Researcher: The target is a DUF4240 domain-containing protein from Lentzea, possibly just one domain of it.

Target sequence: MLSALHRGHKPEDLPLLRFLAEQEALCRGNSQGLGEQAALAGFLLAEHRRPEDVWRHFAIKRANFDTGCAYDVEHLLAAGVAATVDHVRASDHPDRDEVLELLDLSLDEDDLEDWFEHRREWFGA

Starting binder: MRRFSEVSAEEFQEAAEEFVEENGHNPEGRPLTPENLPKAREALEGFLEALGVADDPEFREEFEEILERAARNGGVIEVFLRLLELRRQ

All structures and binding effects here are inferred by computation rather than measured.

The first mutant changes binder Val20 to Pro and Arg87 to Trp. The valine rests against target Phe19, and the arginine forms a salt bridge with target Asp13. I claim it binds better than the starting design. Agree or disagree?

Modeller: Disagree; it's predicted to bind worse, with no reliable placement on the target. Proline can disrupt a helix and tryptophan cannot form the salt bridge, so either could be responsible. The starting design remains our template.

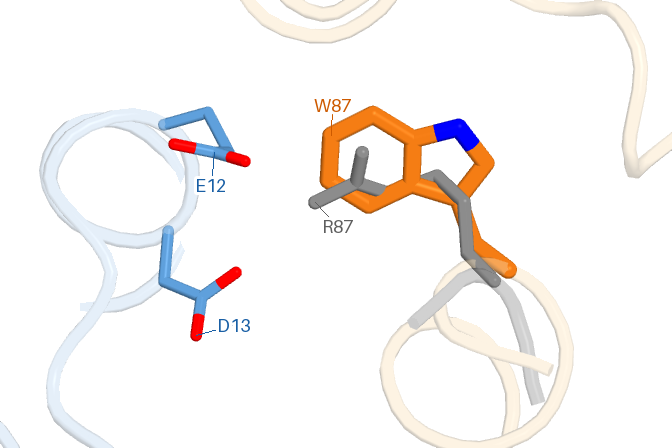
Binder Arg87 to Trp near target Glu12 and Asp13, with the old side chain gray, the new one orange and target residues blue. Only one of the repeated predictions is pictured each time, with dashes for its possible hydrogen bonds; the description keeps to bonds found in a majority of the models.

Researcher: Binder Phe80, in the fourth helix, lies against target Leu20. Does Phe80 to Arg improve or spoil binding?

Modeller: It's predicted to spoil it badly, leaving the binding position uncertain. A charged group probably suits that hydrophobic spot poorly.

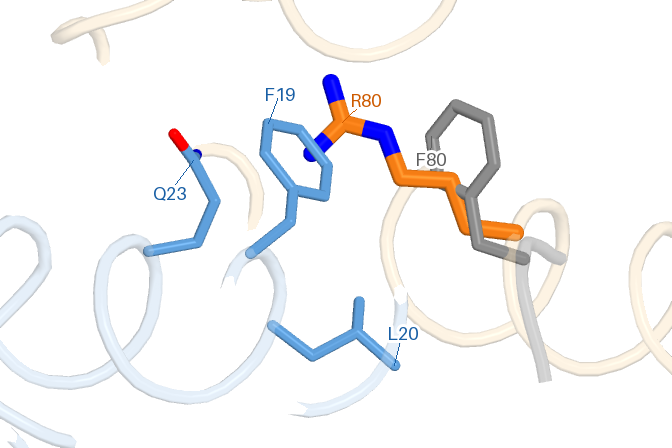
Binder Phe80 to Arg, with target Phe19, Leu20 and Gln23.

Researcher: Assume that same contact with target Leu20 gets an uncharged replacement, Phe80 to Asn. Is binding predicted to drop?

Modeller: Yes, it is, and again no dependable complex emerges. Both polar replacements suggest that target Leu20 needs a nonpolar partner, so Phe80 stays.

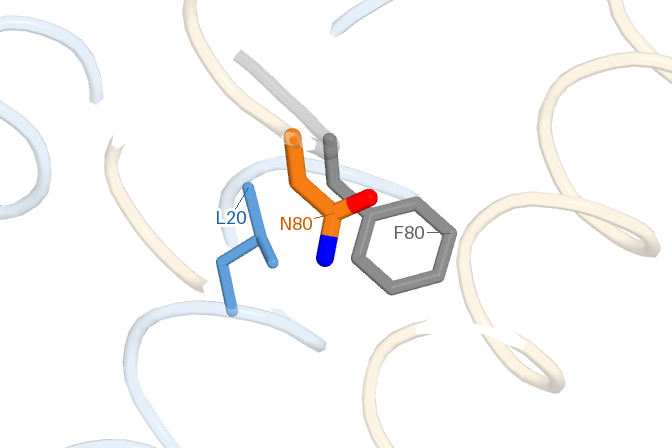
Binder Phe80 to Asn, with target Leu20.

Researcher: Gly29, in a binder loop, grazes target Cys27. Which way does affinity move with Gly29 to Ala?

Modeller: Upward, in the prediction, so this becomes the template. Ala29 makes no lasting contact, but the binder shifts. Its Ala16 and Glu21 meet target Leu16 and Phe19, and its Gly75 backbone hydrogen-bonds to target Gln37, while its Leu84 and Arg88 leave target Leu5. Alanine may act indirectly by restricting the loop.

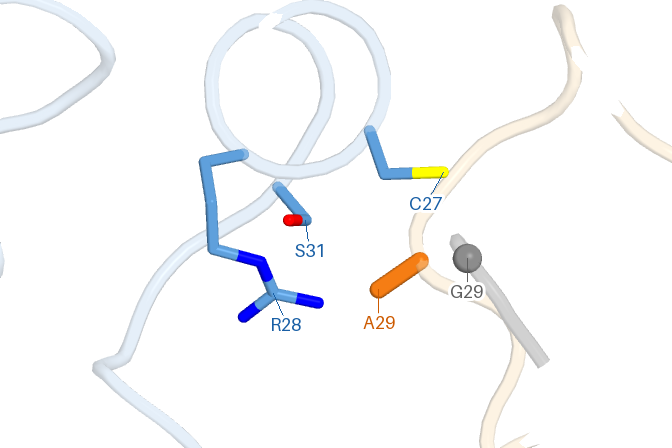
Binder Gly29 to Ala, with target Cys27, Arg28 and Ser31.

Researcher: In the binder's first helix, Ala9 touches target Glu12, and Glu17 touches target Phe19. Ala9 to Lys with Glu17 to Phe beats the template: agree?

Modeller: Disagree; predicted binding is far worse. Lysine near an acid and one aromatic ring near another sound compatible, but the mutant finds no convincing placement. I can't separate the replacements, and neither is kept.

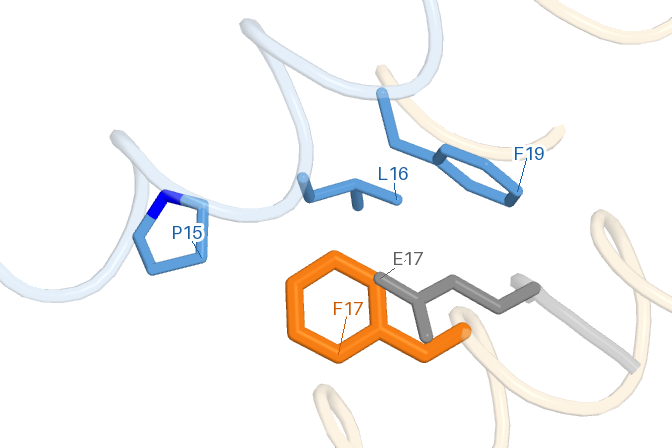
Binder Glu17 to Phe, with target Pro15, Leu16 and Phe19.

Researcher: Binder Glu85 skims target Leu40 and Phe123. Binder Arg88 lies along target Gly8, His9 and Leu44, and forms a salt bridge with Glu47. Do Glu85 to Leu and Arg88 to Asn together help or hurt?

Modeller: They help greatly, by prediction, and both enter the template. Leu85 settles against target Leu44, while Asn88 touches target Lys10 and hydrogen-bonds to Asp13. Binder Ile77 also gains target Leu20 and Glu24, though binder Leu81 loses Gln37. Replacing a charge among leucines with a hydrophobic group plausibly helps, as may the hydrogen bond, but the credit belongs to the pair.

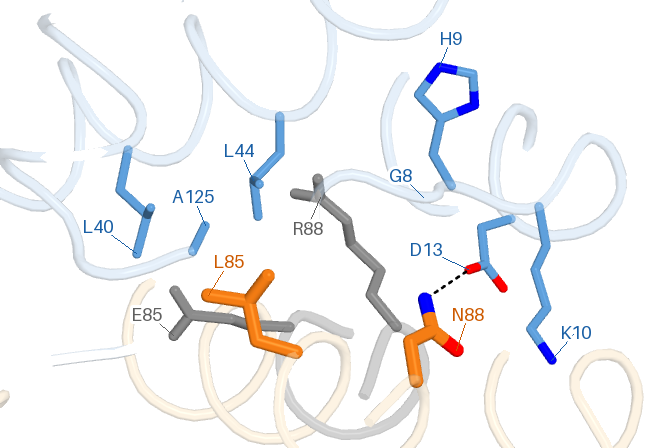
Binder Glu85 to Leu and Arg88 to Asn, with target residues including Lys10, Asp13, Leu40 and Leu44.

Researcher: Binder Glu78 sits near the like-charged target Glu36, touches target Gln37 and hydrogen-bonds to it through the backbone. Suppose we combine Glu78 to Phe with Leu85 to His, at the contact with target Leu44. Does predicted binding fall?

Modeller: Yes, steeply, so neither is kept. Phe78 retains the Gln37 contacts, but His85 leaves Leu44 and only brushes target Leu2. Binder Leu81 also loses Leu44, and binder Arg82 loses its salt bridge to target Glu36. I suspect disruption around Leu44, though either replacement could contribute.

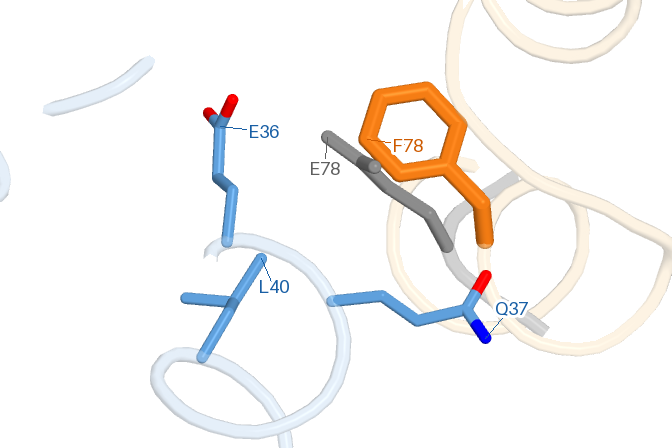
Binder Glu78 to Phe, with target Glu36, Gln37 and Leu40.

Researcher: Where does affinity go with binder Leu85 to Ala alone, again at the contact with target Leu44?

Modeller: The computed direction is downward. Ala85 touches target Leu5 instead and seems too short to reach Leu44. That supports leucine's own contribution, and it stays.

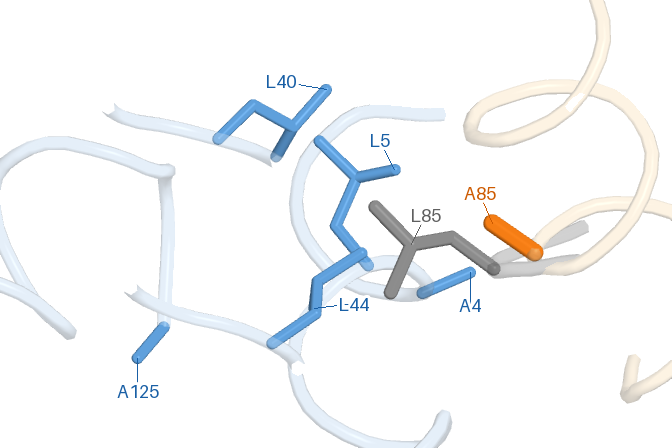
Binder Leu85 to Ala, with target residues including Leu5, Leu40 and Leu44.

Researcher: Binder Ile77 contacts target Leu20, Gln23, Glu24 and Gln37, with a backbone hydrogen bond to Gln37. My claim is that Ile77 to Tyr binds better. Do you agree?

Modeller: No, it's expected to bind worse. Tyr77 keeps the glutamine contacts and the hydrogen bond but loses target Leu20 and Glu24. The compact, branched isoleucine probably fits better than a flat ring, and is retained.

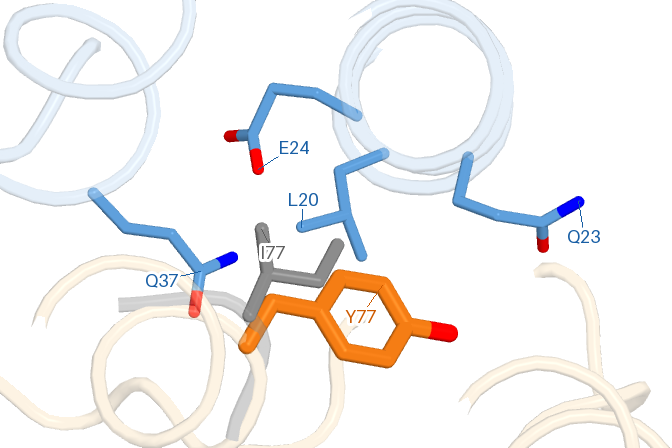
Binder Ile77 to Tyr, with target Leu20, Gln23, Glu24 and Gln37.

Researcher: Binder Glu17 leans on target Phe19. Does Glu17 to Ala strengthen or weaken binding?

Modeller: It weakens predicted binding greatly, so Glu17 stays. Ala17 has no stable contact, and the binder moves. Its Ala9, Phe12 and Gln13 lose target Glu12, Leu16 and Pro15 respectively, although Gln13 and Phe80 find new partners. Glutamate's flexible carbon chain may help seat this helix against Phe19. The earlier mutant carrying Phe17 also fared badly, so size alone may not suffice.

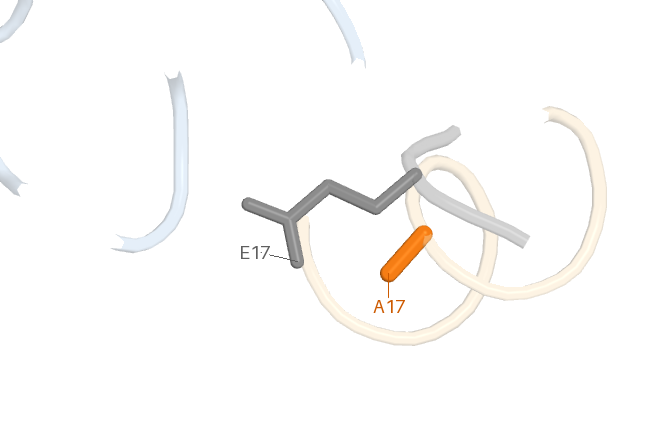
Binder Glu17 to Ala, with the old binder overlaid on the new pose and no target residue near enough to draw.

Researcher: Binder Leu81 nestles among target Leu20, Leu40, Ala41 and Leu44, while the binder's terminal Gln89 has no regular partner. With Leu81 to Trp and Gln89 to Val, is binding predicted to drop?

Modeller: Yes, sharply, and both are discarded. Trp81 keeps only target Leu20 and Ala41, and Val89 makes a backbone hydrogen bond to target Arg7. The binder shifts, its Gly75 losing the bond to target Gln37 and its Ile77 leaving target Leu20 and Glu24. Tryptophan may be too bulky, though this mutant doesn't isolate it.

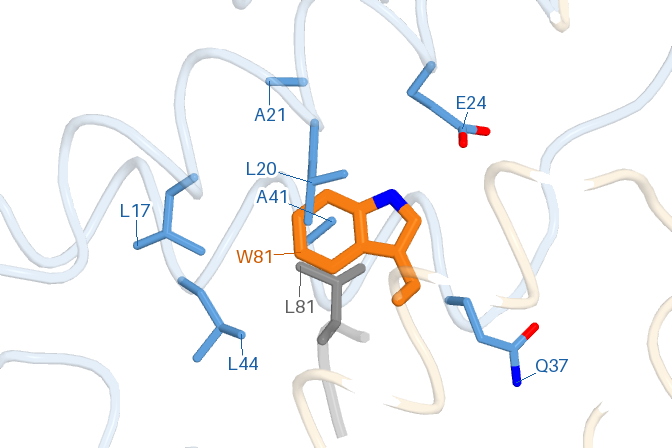
Binder Leu81 to Trp, with target residues including Leu20, Ala41 and Leu44.

Researcher: In that same hydrophobic cluster, which way does binder Leu81 to Tyr alone move affinity?

Modeller: Far downward, as modelled. Tyr81 touches target Leu17, Leu20 and Ala41 and hydrogen-bonds to the backbone of Leu20 and Ala21. However, it gives up Leu40 and Leu44, and binder Gly75 and Ile77 lose their backbone bonds to target Gln37. Both aromatic replacements seem to unseat their neighbours, so Leu81 stays.

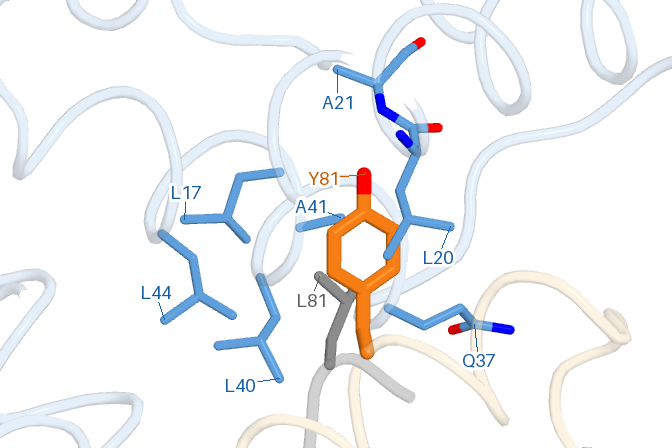
Binder Leu81 to Tyr, with target residues including Leu17, Leu20, Ala21 and Leu44.

Researcher: Binder Gln89 makes no consistent contact. I claim Gln89 to Pro improves on the template. Agree or disagree?

Modeller: Disagree; predicted binding is worse, and Gln89 stays. Pro89 only grazes target Ala4, which doesn't explain the decline.

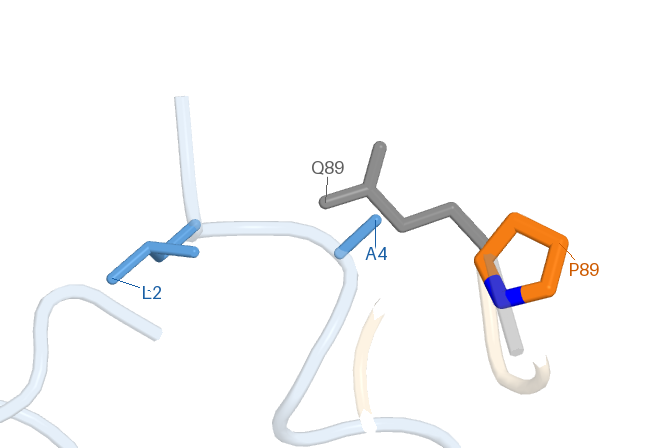
Binder Gln89 to Pro, with target Leu2 and Ala4.

Researcher: Pro27, in a binder loop, also lacks a steady target partner. Does Pro27 to Leu improve or spoil binding?

Modeller: It's predicted to improve it, and joins the template. Leu27 has no lasting contact either, so the interface offers no explanation. A change in the loop's shape is one possibility.

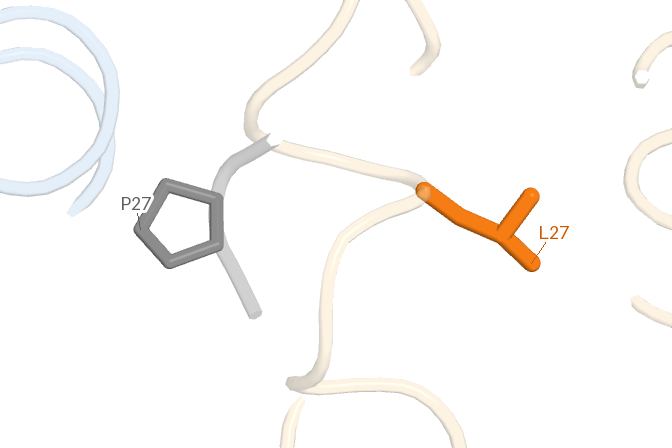
Binder Pro27 to Leu, with the old binder overlaid on the new pose and no target residue near enough to draw.

Researcher: Ala16, in the binder's first helix, lightly touches target Leu16 and Phe19. Assume Ala16 to Gly. Is binding expected to fall?

Modeller: Yes, a large fall is predicted, so Ala16 stays. Gly16 holds no contact, and binder Phe80 loses target Leu20. Removing the methyl group may loosen both the helix and the surrounding packing.

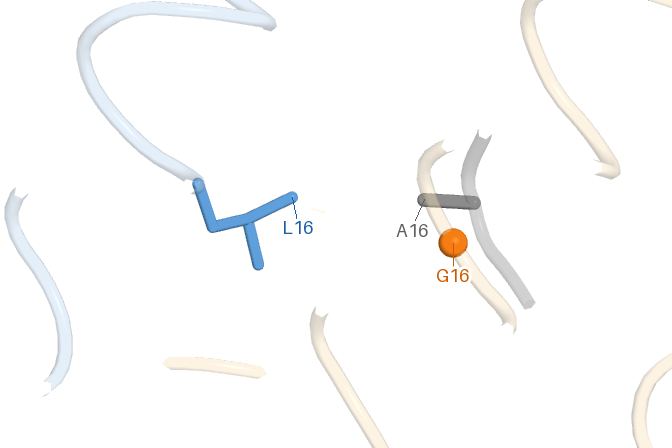
Binder Ala16 to Gly, with target Leu16.

Researcher: Binder Glu78 still touches target Gln37 and lies near the negative Glu36. Where does affinity move with Glu78 to Leu?

Modeller: Essentially nowhere, by prediction, so the template stands. Leu78 removes the like-charge pairing, touches both residues and keeps the backbone bond to Gln37. Binder Arg69 gains a salt bridge to target Glu36 and binder Leu85 reaches target Leu40, but binder Leu81 loses target Leu44 and binder Arg82 loses Leu40. These and other exchanges may cancel.

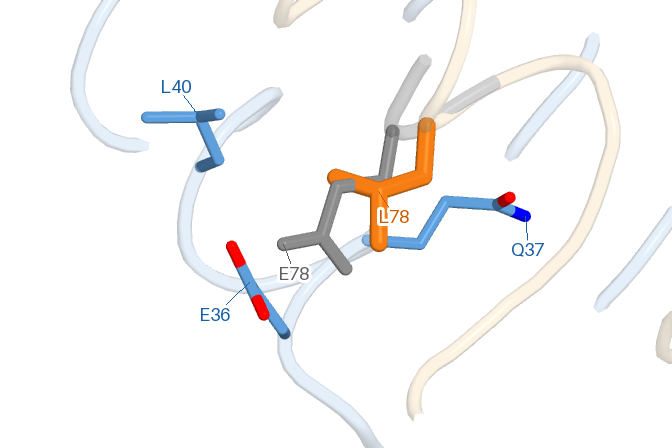
Binder Glu78 to Leu, with target Glu36, Gln37 and Leu40.

Researcher: Which design is best overall?

Modeller: The one carrying Pro27 to Leu, Gly29 to Ala, Glu85 to Leu and Arg88 to Asn. Its interface is confidently modelled, and it's predicted to bind far better than the start.

Final binder: MRRFSEVSAEEFQEAAEEFVEENGHNLEARPLTPENLPKAREALEGFLEALGVADDPEFREEFEEILERAARNGGVIEVFLRLLLLRNQ

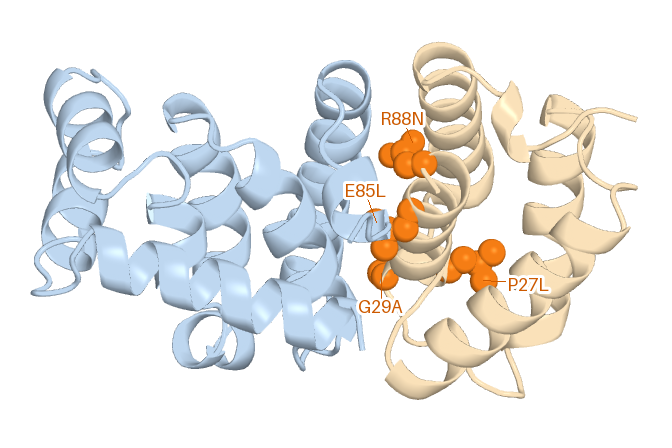
The final complex, with the target pale blue, the binder pale orange and side chains differing from the start as orange spheres.

Researcher: What does this target want from a binder?

Modeller: The predictions favor well-fitted hydrophobic side chains on the binder's fourth helix: Ile77 beside target Gln23, Glu24 and Gln37, Phe80 against target Leu20, Leu81 among target Leu20, Leu40, Ala41 and Leu44, and Leu85 against target Leu5 and Leu44.

Polar contacts flank this core. The binder backbone hydrogen-bonds to target Gln37, binder Arg82 pairs with target Glu36, and binder Arg87 and Asn88 engage target Asp13. The binder's first helix covers target Pro15, Leu16 and Phe19, with Ala16 and Glu17 worth preserving. Leu27 and Ala29 are favored in the binder's loop, perhaps for its shape, while position 78 accepts glutamate or leucine.

The predictions argue against polar replacements at binder position 80, large aromatic rings at 77 or 81, shortened side chains at 16, 17 or 85, and proline at 89.